Q: The target is a DUF2190 family protein: MIRTGNEKLDSRTLLLPVASGESITEATMVAIGADGYAVPATAAAGLIVAGVAMEPADNSGGEAGDMQVLVRRGAFVFDNSATVANAVKKTDILKTCYIEDSVTVSMSSTGSSPAGTVLAVDDDGVTVEFNQPTMPATNN

The starting nanobody, numbered sequentially along its chain, is: QLQLVESGGGLVQAGGSMRLSCAASRNIENDVVGWHRQAPGKQRELVAKIFDSRTIYADSVKGRFTISRDNTKNTVYLQMNSLKVEDTAVYYCAARKGSFPPAYWGQGTQVTVSS

Backbone model:
């Protein structure tokens, strides 16, 4: 396997089974559907964003779980929504943003799922943090 | 590494048309490619972007500008029609492999729209 990503595998990296018929592009946002399989992130309700694909995973001809995708949580840059009403603003830093597509985020929750936490907004796009599981230190 | 070279800028009268080109040093089929612009004293802003078959436009240019891609030439175009004086800016091409920083930027090309 040839590694093309800029980040190493570590504790923020997940290996997820891919849904039947899906093809996941490297460096795009990946979500988990209701059946527990990884899918490309889309503006749909009920998705759980896992992070960003570190390698491509093409399961377009397979059954669920025939392919796996390497996904990393952390901070990555997404395009801002071009719809002014939905655009992520600097006043939204530390708020939740939402999936618009696998490379784009917005502030509109309508018909979509949370993507992650806004860390920065600039002319390169929106920096989004996909929270690592917080290890609750024993809070029951 | 990715090198981007913009071309096609210059002086044009209001109401005119102009086509910008962004030539890439490698295949950019799987990149998010966008045109940005910066007028003097203003922040740089997104104009248009393309990823796969999806295109997105800033509201200020929607219906007047068209972004397109020729993957056989590793080139992205911005067709600008019905140009206005407020479109005057340096136009930059940028590409990023999906969500992976960094974005790579061209040097920019000046577009000047005279009334």
């Amino acid at each position: 396997m040839i590694r093309t990503g800029n980040e190493k595998l570590d504790s923020r990296t997940l290996l997820l089974p891919v849904a039947s018929g899906e093809s996941i592009t490297e460096a795009t946002m990946v979500a988990i559907g209701a059946d527990g399989y990884a899918v490309p992130a889309t503006a749909a309700a009920g998705l759980i964003v896992a992070g960003v694909a570190m390698e491509p995973a093409d399961n377009s001809g397979g059954e669920a779980g025939d392919m796996q995708v390497l996904v990393r949580r952390g901070a990555f840059v997404f395009d801002n929504s071009a719809t002014v009403a939905n655009a992520v603003k600097k006043t939204d830093i530390l708020k939740t943003c939402y999936i618009e597509d696998s490379v784009t985020v917005s502030m509109s929750s309508t018909g979509s799922s949370p993507a992650g936490t806004v860390l920065a907004v600039d002319d390169d796009g929106v920096t989004v943090e996909f929270n690592q599981p917080t290890m609750p230190a024993t809070n029951n | 590494q990715l090198q981007l070279v913009e071309s096609g800028g210059g002086l044009v009268q209001a109401g005119g048309s102009m086509r910008l080109s962004c030539a890439a040093s490698r295949n950019i089929e799987n990149d998010v490619v966008g045109w940005h612009r910066q007028a003097p004293g203003k922040q740089r802003e997104l104009v248009a972007k393309i990823f796969d078959s999806r295109t997105i436009y800033a509201d200020s240019v929607k219906g007047r500008f068209t972004i397109s891609r020729d993957n056989t030439k590793n080139t992205v175009y911005l067709q600008m029609n019905s140009l206005k004086v407020e479109d005057t800016a340096v136009y930059y091409c940028a590409a990023r492999k999906g969500s992976f920083p960094p974005a790579y930027w061209g040097q920019g090309t000046q577009v000047t729209v005279s009334s």

A: Every structure and effect on binding here is a computed prediction, not a measurement.

Q: Is the F100L mutant, in CDR3, a stronger binder than the starting baseline?

A: No, it is predicted to be weaker. F100 lies against target E26, A27, V52, M54 and F76, and with leucine the binder has no reliable placement. This largely hydrophobic patch probably suits a broad aromatic ring better than a smaller, branched side chain.

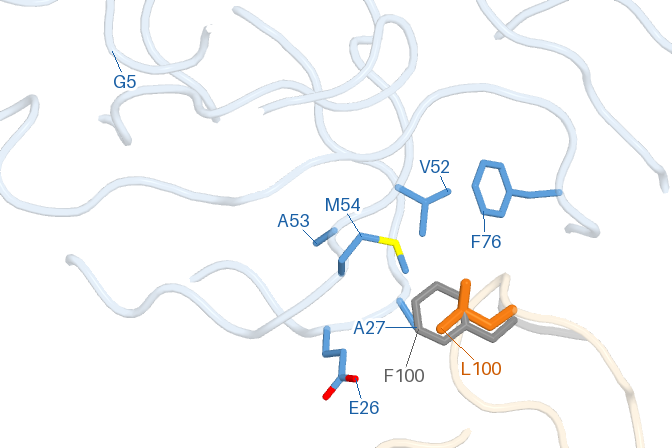
F100L, with the old side chain gray, the new one orange and target residues, including V52, M54 and F76, blue. Here and below, any dashes link polar atoms that lie close in one sampled model; the text follows the consensus of the predictions, so the two can differ.

Q: Does G98T, in the same loop, bind more or less avidly than the baseline?

A: Less avidly, by prediction. G98 only grazes target A27, V77 and V103, and the mutant's position is uncertain. Threonine may crowd this spot or resist a backbone shape that glycine allows.

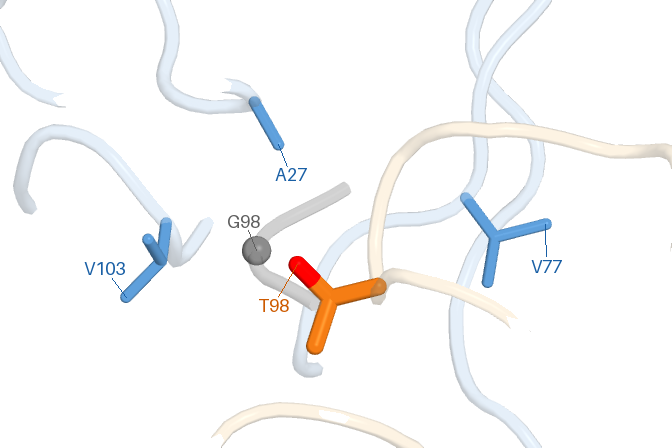
G98T beside target A27, V77 and V103.

Q: Is S99T likely to strengthen binding?

A: Yes, that is the prediction, and it becomes the baseline. Both residues make backbone-to-backbone hydrogen bonds with target A27 and V77, plus a further bond to the A27 backbone. Threonine keeps the contact with target F78 and trades V52 for A27 and V103. Its added methyl plausibly suits these nonpolar neighbors.

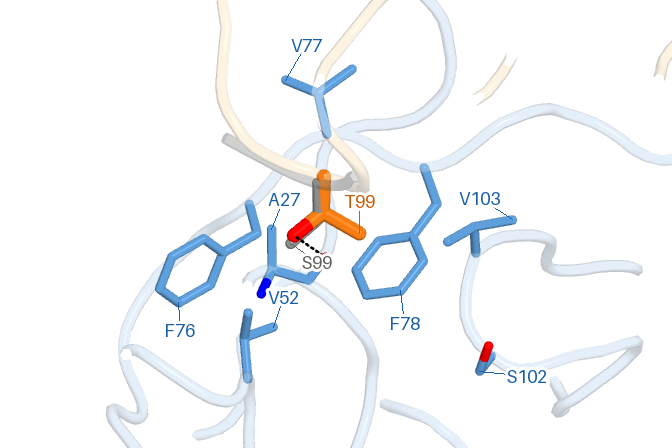
S99T among target A27, V52, V77, F78 and V103.

Q: Is R96S better, worse or the same for binding?

A: Worse, as modelled. R96 in CDR3 forms a salt bridge with target D79 and a hydrogen bond to the backbone of target D124. Serine is uncharged and probably too short for either partner, and the mutant has no dependable pose.

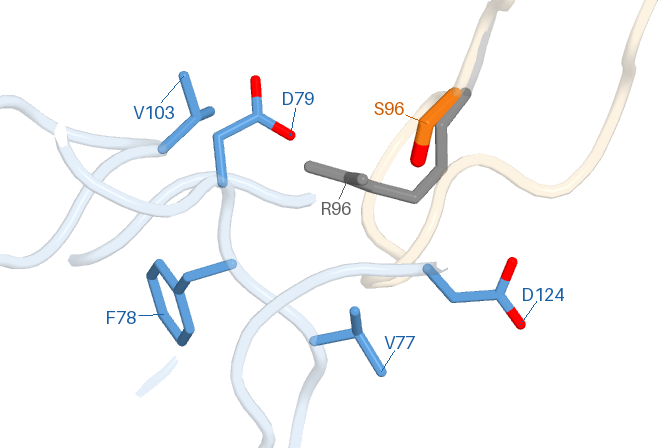
R96S laid onto the baseline's pose, near target D79 and D124.

Q: Estimate whether G98I improves, impairs or maintains binding.

A: It is expected to impair binding severely. Where glycine skims target A27, V77 and V103, isoleucine yields no convincing complex. Like threonine, it branches next to the backbone, and its greater bulk and larger penalty suggest there is little room here.

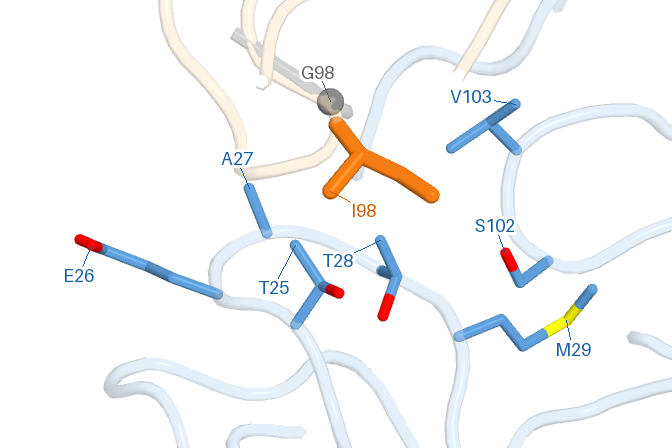
G98I laid onto the baseline's pose, near target E26, A27, T28 and V103.

Q: Is the F51Y mutant, in CDR2, a stronger binder than the baseline?

A: No, it is predicted to be equivalent, so F51 stays. Either ring rests against target T28 and V103, and the hydroxyl seems to add nothing.

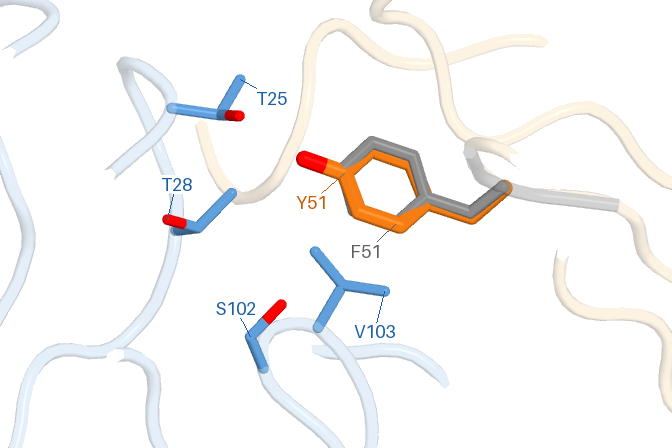
F51Y beside target T25, T28, S102 and V103.

Q: Does A58G bind more or less avidly?

A: About equally, by prediction, and A58 stays. This CDR2 alanine has no lasting contact with the target, and glycine merely brushes target A82, so the position appears peripheral.

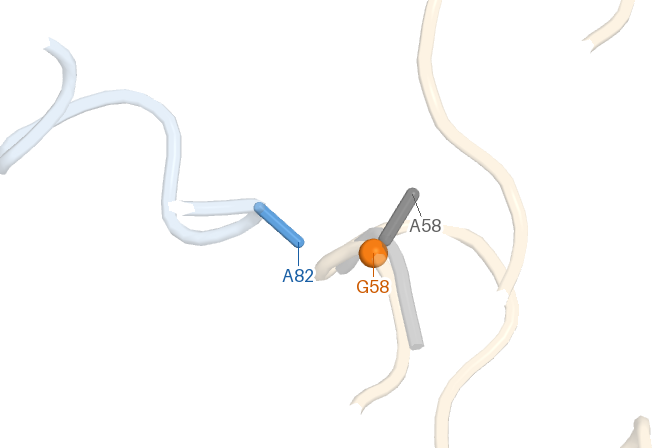
A58G near target A82.

Q: Is T99Y likely to strengthen binding?

A: No, it is expected to weaken it greatly. T99 hydrogen-bonds to the backbone of target A27 and V77 and sits against A27, F78 and V103, whereas the mutant cannot be placed with confidence. A large, rigid ring may not fit where the two backbones run so close.

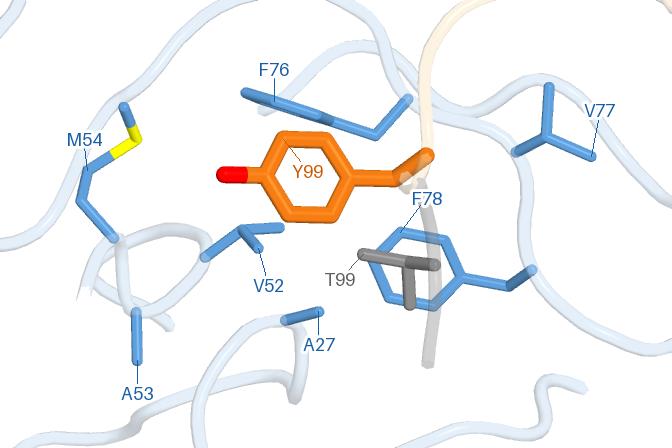
T99Y among target A27, V52, F76, V77 and F78.

Q: Is K97L together with T99A better, worse or the same?

A: Worse for computed binding, with no trustworthy pose. Leucine removes the charge that K97 pairs with target E26, while alanine trims the side chain touching target A27, F78 and V103. This mutant alone cannot say which CDR3 replacement is responsible.

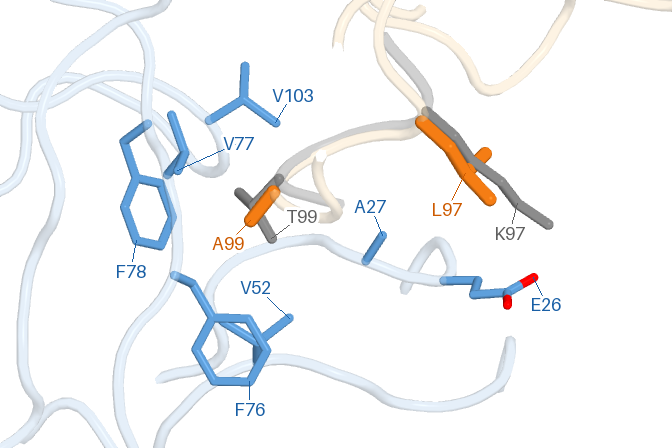
K97L and T99A near target E26, A27, F78 and V103.

Q: Estimate whether K49L with R54Y, both in CDR2, improves, impairs or maintains binding.

A: The pair sharply impairs predicted binding. In the baseline, K49 forms a salt bridge with target D79 and a hydrogen bond with T104, while R54 touches target D101 and hydrogen-bonds to S102. The mutant's contacts are unresolved. Losing two positive charges beside an acidic surface is a plausible cause, though their effects cannot be separated.

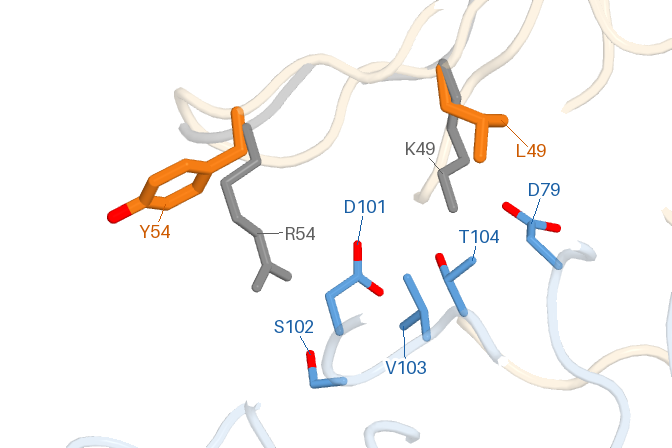
K49L and R54Y laid onto the baseline's pose, near target D79, D101, S102 and T104.

Q: Is the T99M mutant a stronger binder than the baseline?

A: No, it is modelled as equivalent, so T99 stays. Methionine still meets target A27, F78 and V103 and also reaches T28, but threonine's hydrogen bonds disappear. The extra packing may offset that loss, with a flexible chain fitting where tyrosine apparently cannot.

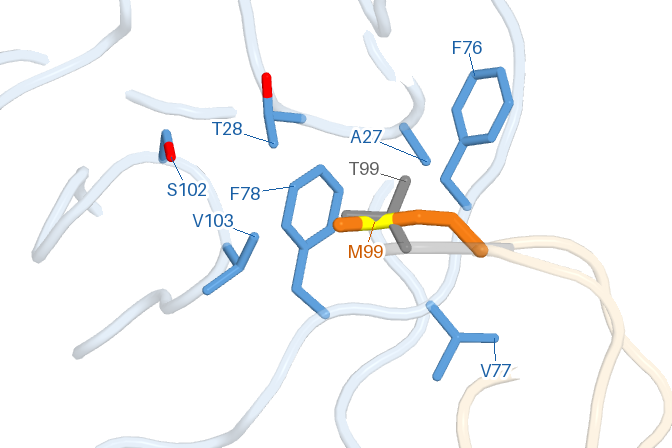
T99M among target A27, T28, F78 and V103.

Q: Does R96E bind more or less avidly?

A: Less avidly, by prediction, and no clear binding arrangement emerges. Glutamate cannot donate arginine's hydrogen bond to the backbone of target D124, and it would probably repel target D79, the former salt-bridge partner.

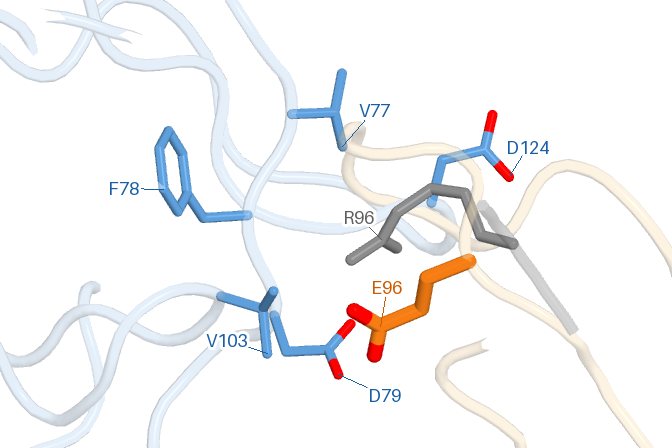
R96E laid onto the baseline's pose, near target D79 and D124.

Q: Is R96N likely to strengthen binding?

A: No, predicted binding is far weaker, with no settled pose. Asparagine lacks arginine's charge for target D79 and probably its reach to target D124. The contacts do not explain why it fares worse than serine or glutamate.

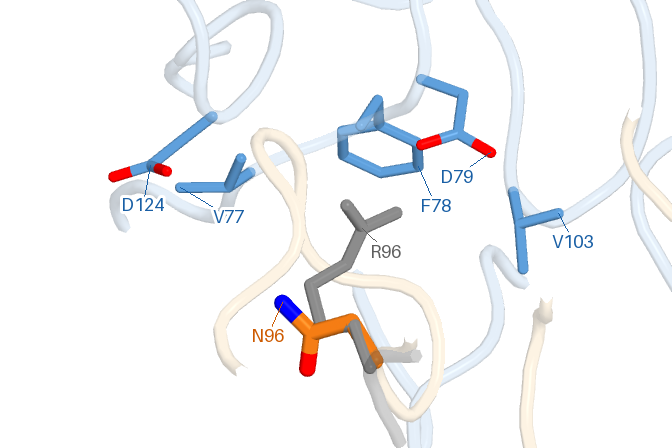
R96N laid onto the baseline's pose, near target V77, D79 and D124.

Q: Is I56S, in CDR2, better, worse or the same?

A: Far better for predicted binding, and it joins T99 in the baseline. Isoleucine only skirts target A82, E100 and D101, and serine makes no persistent contact. Elsewhere, binder F51 gains contact with target T25, binder D59 hydrogen-bonds to the backbone of target V84, and binder K62 to target T83, while binder K97 loses its packing against target E26. Removing a hydrophobic group beside acidic residues may let the binder settle differently, but serine's own contacts do not explain the gain.

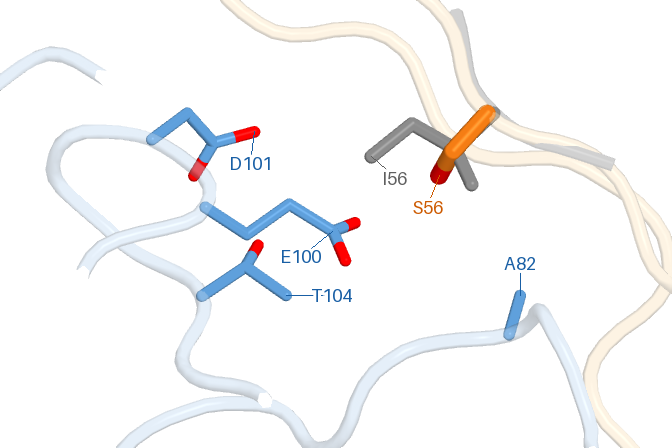
I56S near target A82, E100, D101 and T104.

Q: Estimate whether T99A alone improves, impairs or maintains binding.

A: It is expected to improve binding and is carried forward. In this baseline, T99 hydrogen-bonds to target A27 and touches F78 and V103. Alanine pairs its backbone with both A27 and V77 and nestles against target V52, F76 and F78, so a small nonpolar residue may seat the loop more snugly.

Binder R44 and L46 now reach target D123 and A82, respectively, and binder R96 bonds to the backbone of target V77, while the contacts gained with I56S disappear. The result points to K97L as the liability in the earlier pair, although the baseline has since changed.

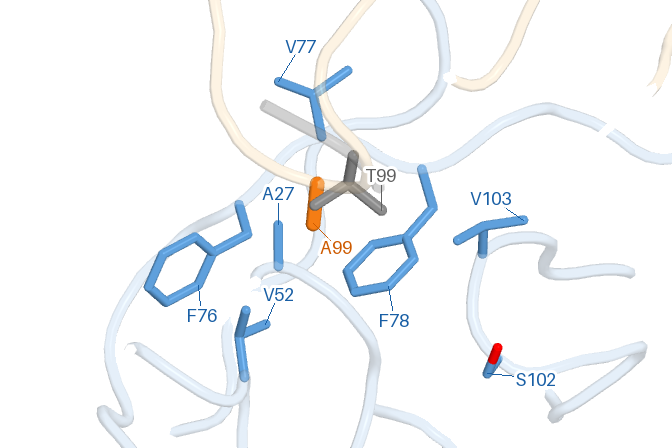
T99A among target A27, V52, F76, V77 and F78.

Q: Is the mutant with S53G and R96K a stronger binder than the baseline?

A: Yes, it is predicted to be stronger, and both replacements are kept. Position 53 in CDR2 has no stable target contact before or after. Lysine preserves the salt bridge with target D79 and both the packing and hydrogen bond with V77, but gives up arginine's contacts with F78 and D124. Binder A99 also loses touch with target F76. These contacts do not account for the gain, and neither replacement can take the credit alone.

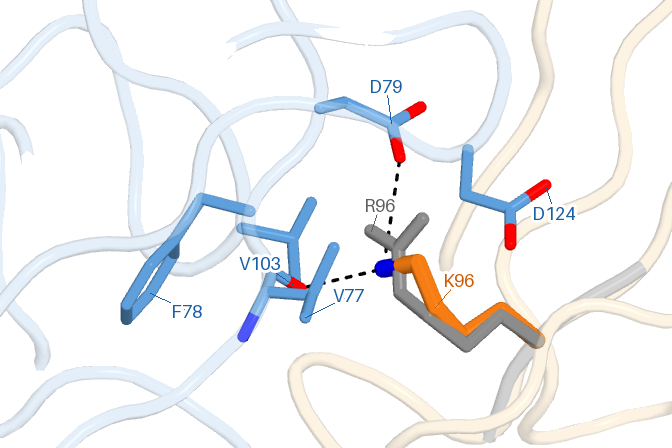
R96K near target V77, F78, D79 and D124.

Q: Which design ranks best overall?

A: The one carrying S53G, I56S, R96K and S99A relative to the start. It is predicted to bind far better than the starting nanobody, with a confidently modelled interface.

Its sequence is: QLQLVESGGGLVQAGGSMRLSCAASRNIENDVVGWHRQAPGKQRELVAKIFDGRTSYADSVKGRFTISRDNTKNTVYLQMNSLKVEDTAVYYCAAKKGAFPPAYWGQGTQVTVSS

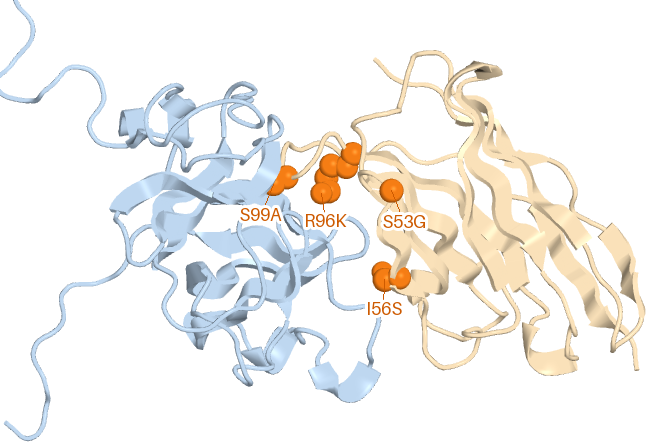
The whole final complex, with the target pale blue, the binder pale orange and side chains that differ from the start as orange spheres.

Q: What does this target want from a binder?

A: The predictions favor a CDR3 that pairs its backbone with target A27 and V77 through position 99. Alanine does best there, with threonine and methionine tolerated. On either side, they favor glycine at 98 and phenylalanine at 100, whose ring covers target V52, M54 and F76.

Around that core, they favor positive charges facing the target's acids: lysine or arginine at 96 for target D79 and, on less direct evidence, binder K49 for the same aspartate and binder K97 for target E26. Either phenylalanine or tyrosine serves at 51, against target T28 and V103, and small, polar serine is much preferred to isoleucine at 56. The binder's framework residues R44, L46 and W105 add contacts, though no mutant tests them.

The replacements to avoid are branched side chains at 98, a bulky ring at 99, leucine at 100, and those that strip positive charge from the interface, most clearly at 96.